The target is a DUF2019 domain-containing protein from Gammaproteobacteria.

Target sequence: MAISEGDWNKFKELRKIALERFHLGVLSNAKSVSENEALSPVNRYRTLCRLVMGRDKDIVRIFDGFSRSWALDSLALMVAHDLLTDTELEVLSEGARDAISYAVRQPYEINWVDLPESAP

Starting nanobody sequence: EVQLVESGGGLVQPGGSLTLSCAASGFIDDIIYMAWYRQAPGKKRELVAGVTLEGFTLYMDSVKGRFTISRDNAKNSVYLQMNSLRAEDTAVYYCAAITEKNWEYHYWGQGTLVTVSS

This is the structural model for those sequences.
């Protein structure tokens, strides 16, 4: 679906905001993982590895398609990953908002590793 | 909790300028986005401009080129320079902030009135 030039310009602005939020969110999750004293240090380390490796795949999926032809799909992914607010999306035309309205917000949740530890 | 305090509103003639200021206090370490919203009588509140921690900005179309949002991270403050003011800019302007742990939830200031009239 072709994007208008006005919506393309807003996409570029929104993408920068979403990317910053993505990075800040990963860093916030890494802090939460590191500080979770209910888990052993080894399970915290394993969870951190899982977090970083998984979010590295997500960043490519969401942000790598920087083109007019992919802009609406990328916006829908940003919404699905809960990276943009509804009020920020109002800067887009009604047509662009309708085109991405199918996106369902699924905020990221940490995939905790909780494997048994070996006895010393 | 974050507290936001706006200032700088007032009466101005069309074509004039105002600078709005908003200072944040309290638990401000997690603020990742600050913004100005406005609400004219009988209308819904709308985003005017926003700025991220790293300085990326977003503007509504009707103010782009006339308004400039800026942020002073050292003072935990956001500013809105409003130039070439028009009657349709008349509204109560609200400062808002989003934290990284709950960015669905906006913290709001009390609002400052801007009136543009002859």
């Amino acid at each position: 679906m072709a994007i208008s030039e006005g919506d393309w310009n807003k996409f570029k602005e929104l993408r920068k905001i979403a990317l910053e939020r993505f990075h800040l969110g990963v860093l916030s999750n890494a802090k939460s993982v590191s500080e979770n004293e209910a888990l052993s240090p080894v399970n915290r380390y394993r969870t951190l590895c899982r977090l970083v490796m998984g979010r590295d795949k997500d960043i490519v999926r969401i942000f790598d398609g920087f083109s007019r032809s992919w802009a609406l799909d990328s916006l829908a992914l940003m919404v699905a990953h809960d990276l943009l607010t509804d009020t920020e999306l109002e800067v887009l035309s009604e047509g662009a908002r309708d085109a991405i309205s199918y996106a369902v917000r699924q905020p990221y949740e940490i995939n905790w590793v909780d494997l048994p530890e070996s006895a010393p | 909790e974050v507290q936001l305090v706006e200032s700088g509103g007032g009466l101005v003639q069309p074509g004039g300028s105002l600078t709005l200021s908003c200072a944040a206090s309290g638990f401000i370490d997690d603020i990742i986005y600050m913004a100005w919203y406005r609400q004219a009588p009988g209308k819904k509140r709308e985003l005017v401009a926003g700025v991220t921690l790293e300085g990326f900005t977003l503007y509504m179309d009707s103010v782009k080129g006339r308004f400039t949002i800026s942020r002073d991270n050292a003072k935990n403050s956001v500013y809105l320079q409003m130039n070439s003011l028009r009657a349709e800019d008349t509204a109560v302007y609200y400062c808002a902030a989003i934290t990284e742990k709950n960015w669905e939830y906006h913290y709001w200031g009390q609002g400052t009135l801007v009136t543009v009239s002859s």

Every structure and binding change below is predicted by a computational model rather than measured.

Trial 1. Would E104Q, in the nanobody's CDR3 loop, help or hurt the interaction with the target?

Result: Help, and by a large predicted margin. The original glutamate holds a negative charge close to the target's D82, which is also negative. Glutamine is about the same size but neutral, and it hydrogen-bonds to D82 and rests against it. A repulsion seems to have become an attraction. This design becomes the template, the best so far, on which further substitutions are made.

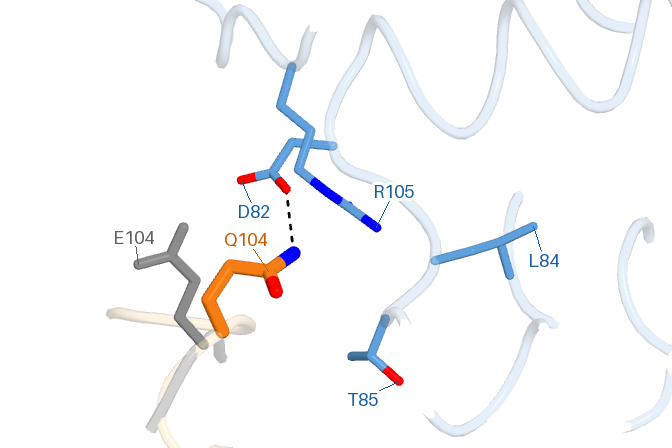
E104Q with target residues D82, L84, T85 and R105, showing the old side chain in gray, the new one in orange and the target's residues in blue. Only one of the repeated predictions is pictured each time, with dashes for its possible hydrogen bonds; only those that persist from model to model count as bonds in the text.

Trial 2. E54K, in CDR2, would impair recognition of the target. True?

Result: True, predicted recognition suffers. The binder's E54 lies near the target's E20, so reversing its charge looks attractive. Yet lysine only keeps the existing backbone hydrogen bond and packing with E20, and forms no salt bridge. Elsewhere, the binder's W103 loses contact with the target's G25, which may contribute to the drop. The template keeps E54.

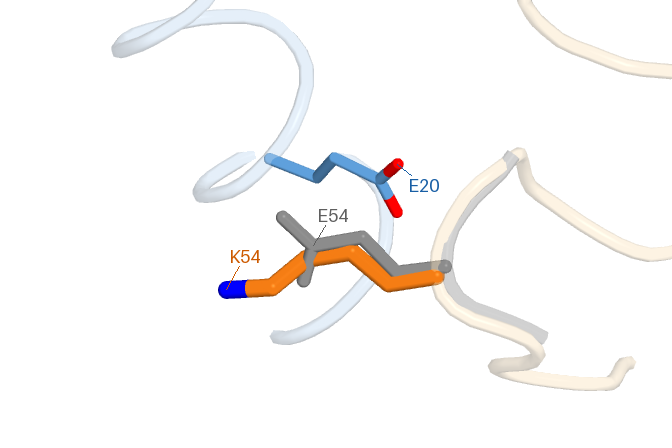
E54K beside the target's E20.

Trial 3. Does L53H, one position earlier in CDR2, undermine what the template already does well?

Result: Yes, predicted binding weakens. With leucine here, the binder has a backbone hydrogen bond to the target's E20. With histidine, that bond is gone and the residue only grazes E20. A side chain can influence where its backbone sits, so the ring may be shifting the loop. L53 stays.

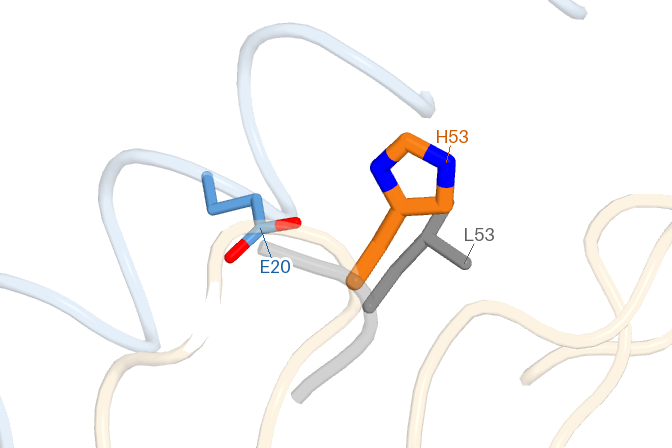
L53H beside the target's E20.

Trial 4. Does L53R leave predicted binding unchanged?

Result: No, it goes down in the model. Arginine could in principle pair with the target's E20, but it makes only glancing contact, and leucine's backbone hydrogen bond is again lost. Two different polar replacements share this loss, which suggests that the bond matters. The substitution is dropped.

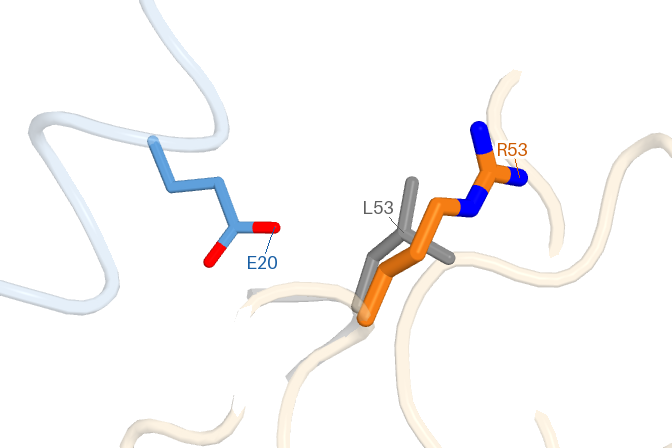
L53R with the target's E20.

Trial 5. Would Q104R, back in CDR3, help or hurt the interaction?

Result: Neither, really, according to the prediction. Glutamine's hydrogen bond to the target's D82 gives way to a salt bridge, but arginine also brings its positive charge near the target's R105. The attraction and repulsion plausibly cancel. The template keeps Q104.

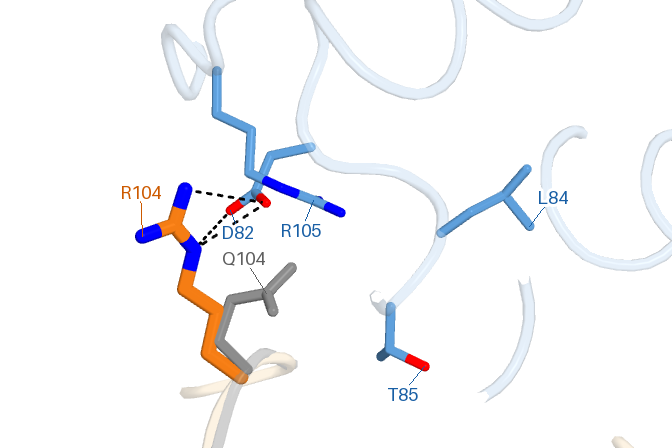
Q104R among target residues D82, L84, T85 and R105.

Trial 6. E100R, also in CDR3, would impair recognition. True?

Result: Not true; predicted recognition stays steady. Glutamate just brushes the target's S28, and arginine brushes both S28 and L24. Neither finds a charged partner or packs closely, which may be why the sign of the charge makes so little difference. The template is unchanged.

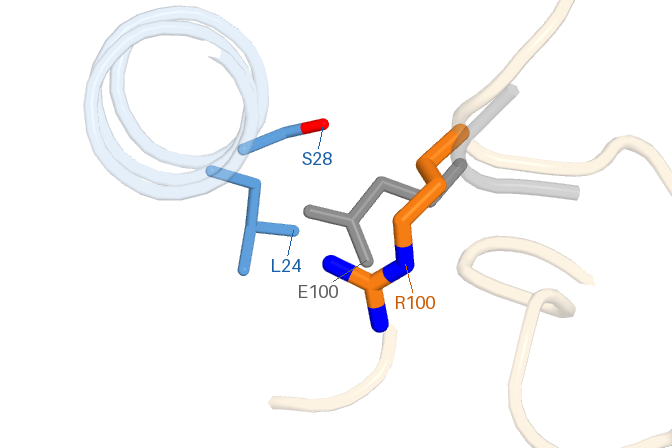
E100R near the target's L24 and S28.

Trial 7. Does E100V undermine the template's strengths?

Result: No, it builds on them, and predicted binding improves. Where glutamate hardly met the target, valine packs against L24 and S28, one helical turn apart. The binder's L53 also gains contact with the target's L24 in this model. A branched, nonpolar side chain probably suits this spot because it can cover the leucine without burying a charge. V100 joins the template.

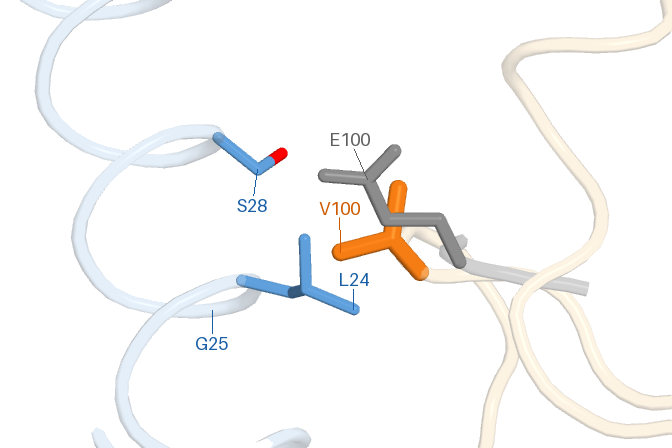
E100V with target residues L24, G25 and S28.

Trial 8. Does W103I, further along CDR3, leave predicted binding unchanged?

Result: No, computed binding goes up. Tryptophan leans on the target's R21 and L83, whereas isoleucine lies along three consecutive target loop residues, D82, L83 and L84. The smaller side chain appears to fit this loop better than the broad, rigid ring does. I103 is carried forward.

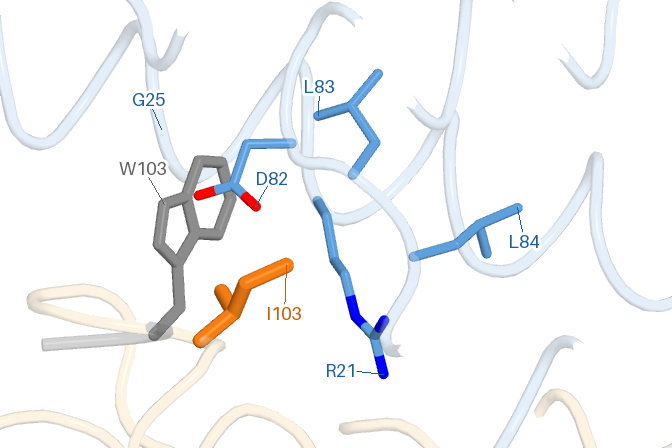
W103I with target residues R21, G25, D82, L83 and L84.

Trial 9. Would I98Y, near the start of CDR3, help or hurt the interaction?

Result: Hurt, the model predicts. Isoleucine only skims the target's R21 and T85, while tyrosine packs against T85. The binder's Y33 and I103 also gain contacts, with the target's R21 and T85 respectively. These additions do not explain the decline, and they show that more contact need not mean a better design. I98 stays.

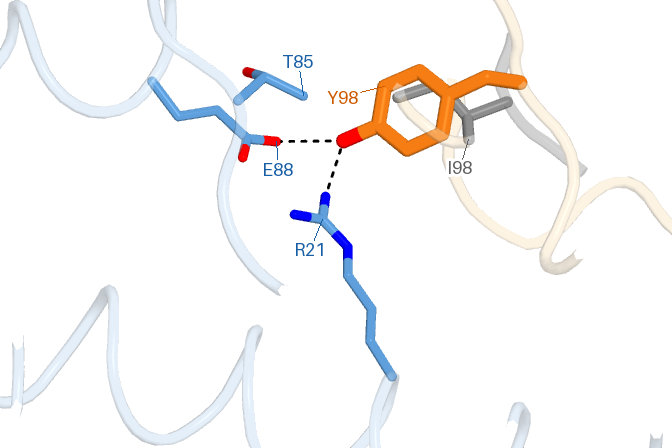
I98Y near the target's R21, T85 and E88.

Trial 10. L53V, in CDR2, would impair recognition. True?

Result: Not true; recognition is expected to hold steady. Valine preserves the backbone hydrogen bond to the target's E20 that leucine has and that histidine and arginine lose. An aliphatic side chain of either size seems to keep the backbone in place. With no clear gain, the template retains L53.

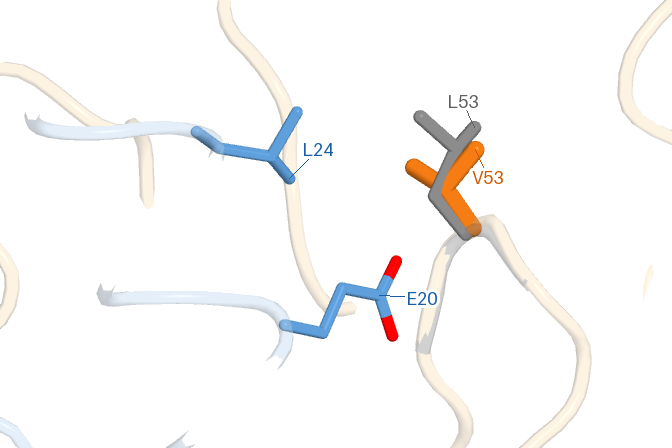
L53V with the target's E20 and L24.

Trial 11. Does V100I undermine what CDR3 already does well?

Result: No, it keeps pace in the prediction. Isoleucine maintains valine's packing against the target's L24 and S28 and also reaches G25. The extra carbon is tolerated, but valine apparently supplies the useful nonpolar contact already. V100 remains.

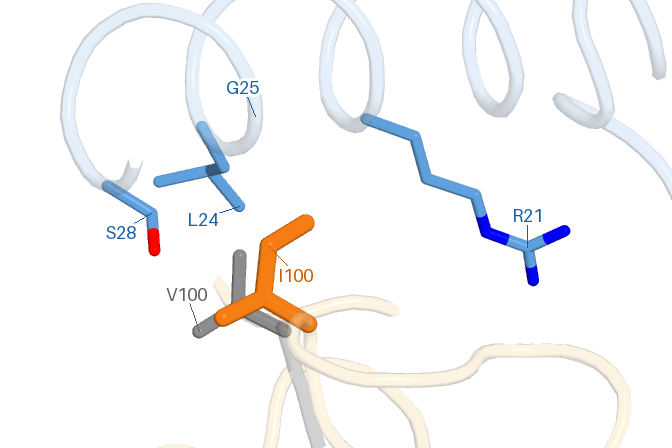
V100I among target residues R21, L24, G25 and S28.

Trial 12. Does I103V, another CDR3 substitution, leave predicted binding unchanged?

Result: Yes, it is essentially unchanged in the model. Valine gives up isoleucine's contacts with the target's D82, L83 and L84 and settles against R21 instead. Those particular loop contacts therefore seem dispensable, and the earlier gain over tryptophan may owe more to having a compact, branched side chain. The template keeps I103.

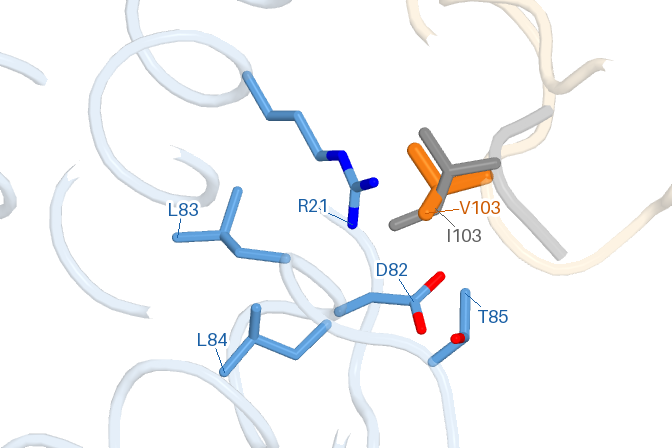
I103V with target residues R21, D82, L83, L84 and T85.

Trial 13. Would D29S, in CDR1, help or hurt the interaction?

Result: Neither; the prediction is about the same. Neither aspartate nor serine makes lasting contact with the target, so removing this charge presumably has little to act on. D29 is retained.

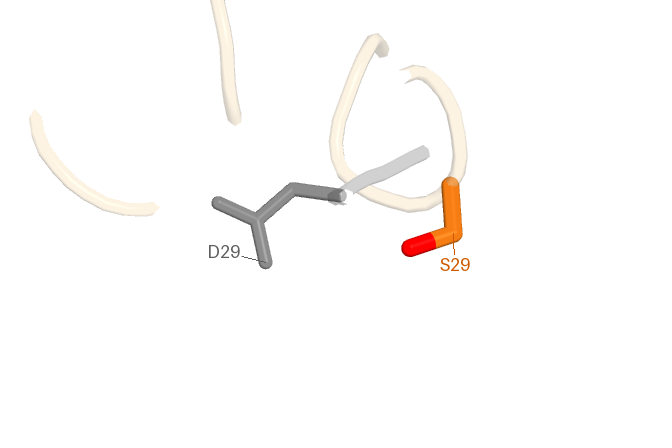
D29S, with no target residue close enough to be drawn.

Trial 14. T52E, in CDR2, would impair recognition. True?

Result: True, modelled recognition is impaired. Threonine sits against the target's I17 and E20 and hydrogen-bonds to E20. Glutamate keeps the packing and gains a salt bridge with the target's R21, while the binder's F56 picks up contact with E20. However, a like charge now sits beside E20, and both threonine's hydrogen bond and the backbone bond from the binder's L53 disappear. These costs seem to outweigh the gains, and T52 stays.

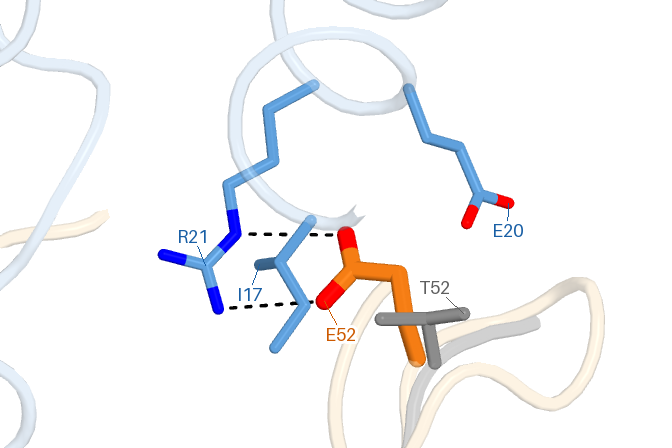
T52E with the target's I17, E20 and R21.

Trial 15. Does T52W undermine what the template does well?

Result: Yes, and the predicted loss is large. Threonine has a defined place against the target's I17 and E20, but with tryptophan the model cannot settle on a reliable bound arrangement. There are no trustworthy new contacts to interpret, though a reasonable guess is that the double ring is too bulky. The substitution is set aside.

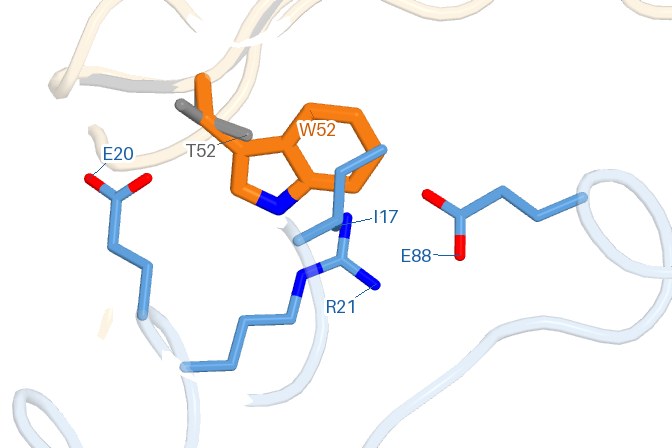
T52W laid onto the earlier design's pose, with target residues I17, E20, R21 and E88.

Trial 16. Does Y33H, in CDR1, leave predicted binding unchanged?

Result: Yes, computed binding is about the same. Tyrosine touches the target's E88 and hydrogen-bonds to it, while the shorter histidine bonds to the target's R21 instead. One polar contact appears to stand in for the other. The template keeps Y33.

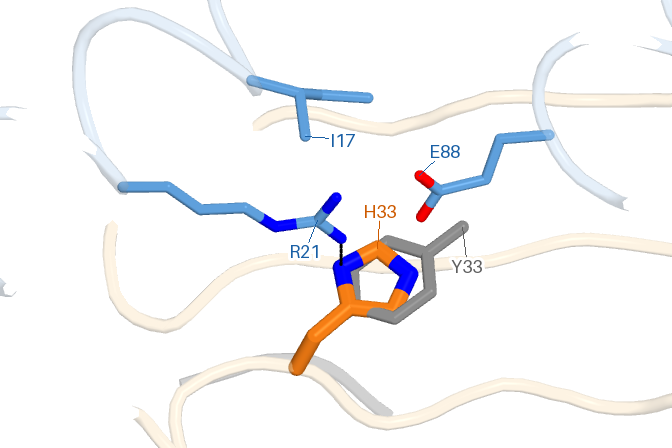
Y33H near the target's I17, R21 and E88.

Trial 17. Would E54A, in CDR2, help or hurt the interaction?

Result: Neither, as far as the model can tell. Alanine removes the like charge near the target's E20 and keeps the backbone hydrogen bond, but it gives up glutamate's packing there. The effects may offset each other. Together with the lysine trial, this suggests that the repulsion here costs little. E54 remains.

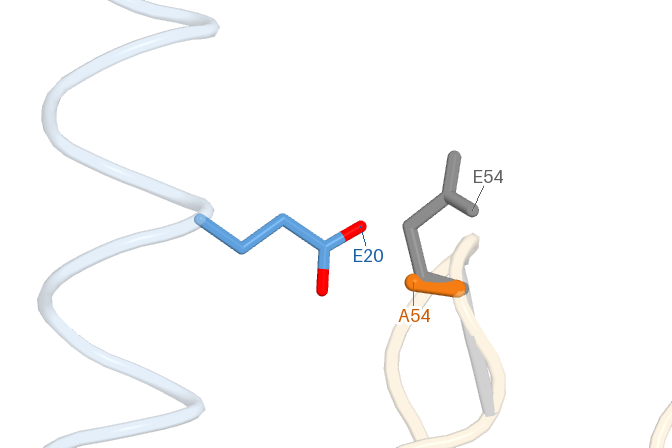
E54A beside the target's E20.

Trial 18. T52H, in the same loop, would impair recognition. True?

Result: True, predicted recognition falls sharply. Histidine still touches the target's I17 but loses both the packing and the hydrogen bond that threonine makes with E20. A new contact between the binder's M60 and the target's V91 evidently does not compensate. All three larger replacements fare worse, which points to a need for threonine's small size, its hydroxyl, or both. T52 stays.

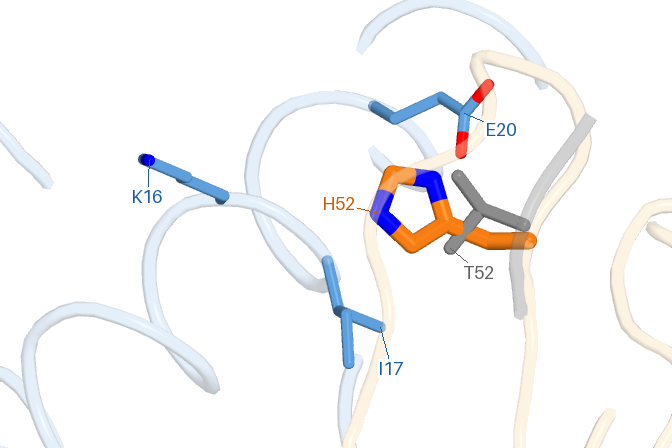
T52H with target residues K16, I17 and E20.

The best design overall is the template from trial 8, carrying E100V, W103I and E104Q. It is predicted to bind far better than the starting nanobody, and its interface is modelled with confidence.

Final sequence: EVQLVESGGGLVQPGGSLTLSCAASGFIDDIIYMAWYRQAPGKKRELVAGVTLEGFTLYMDSVKGRFTISRDNAKNSVYLQMNSLRAEDTAVYYCAAITVKNIQYHYWGQGTLVTVSS

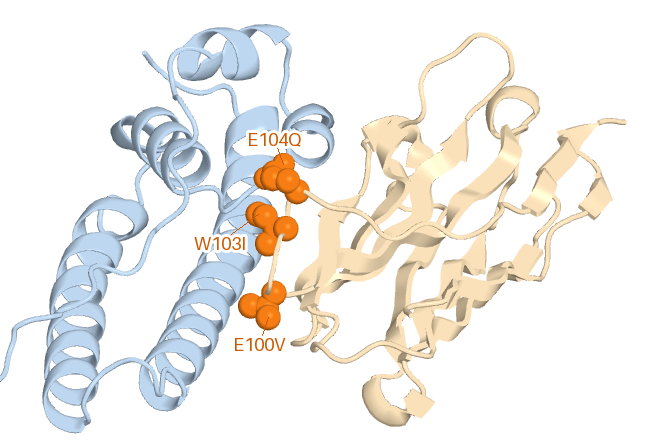
The whole final complex, with the target in pale blue, the binder in pale orange and the side chains that differ from the start as orange spheres.

So what does this target want from a binder? In CDR3, the predictions favor valine or isoleucine at position 100, against the target's L24 and S28, and the same compact side chains at 103. At 104, facing the target's D82, they favor glutamine or arginine. In CDR2, they favor preserving the hydrogen bonds to the target's E20, with threonine at 52 and leucine or valine at 53. Position 54 accepts glutamate or alanine, and position 33 in CDR1 accepts tyrosine or histidine.

The modelled interface also draws on positions that these trials leave untested. The binder's L58 packs among the target's L14, I17, E88 and V91, its Y37 hydrogen-bonds to the target's T87, and its D61 and K64 form salt bridges with the target's K10 and E13, respectively.

On the binder, the predictions argue against glutamate at 104, charged side chains at 100, large aromatic rings at 98 or 103, histidine or arginine at 53, lysine at 54 and glutamate at 52. They are especially unfavorable to a bulky ring at 52.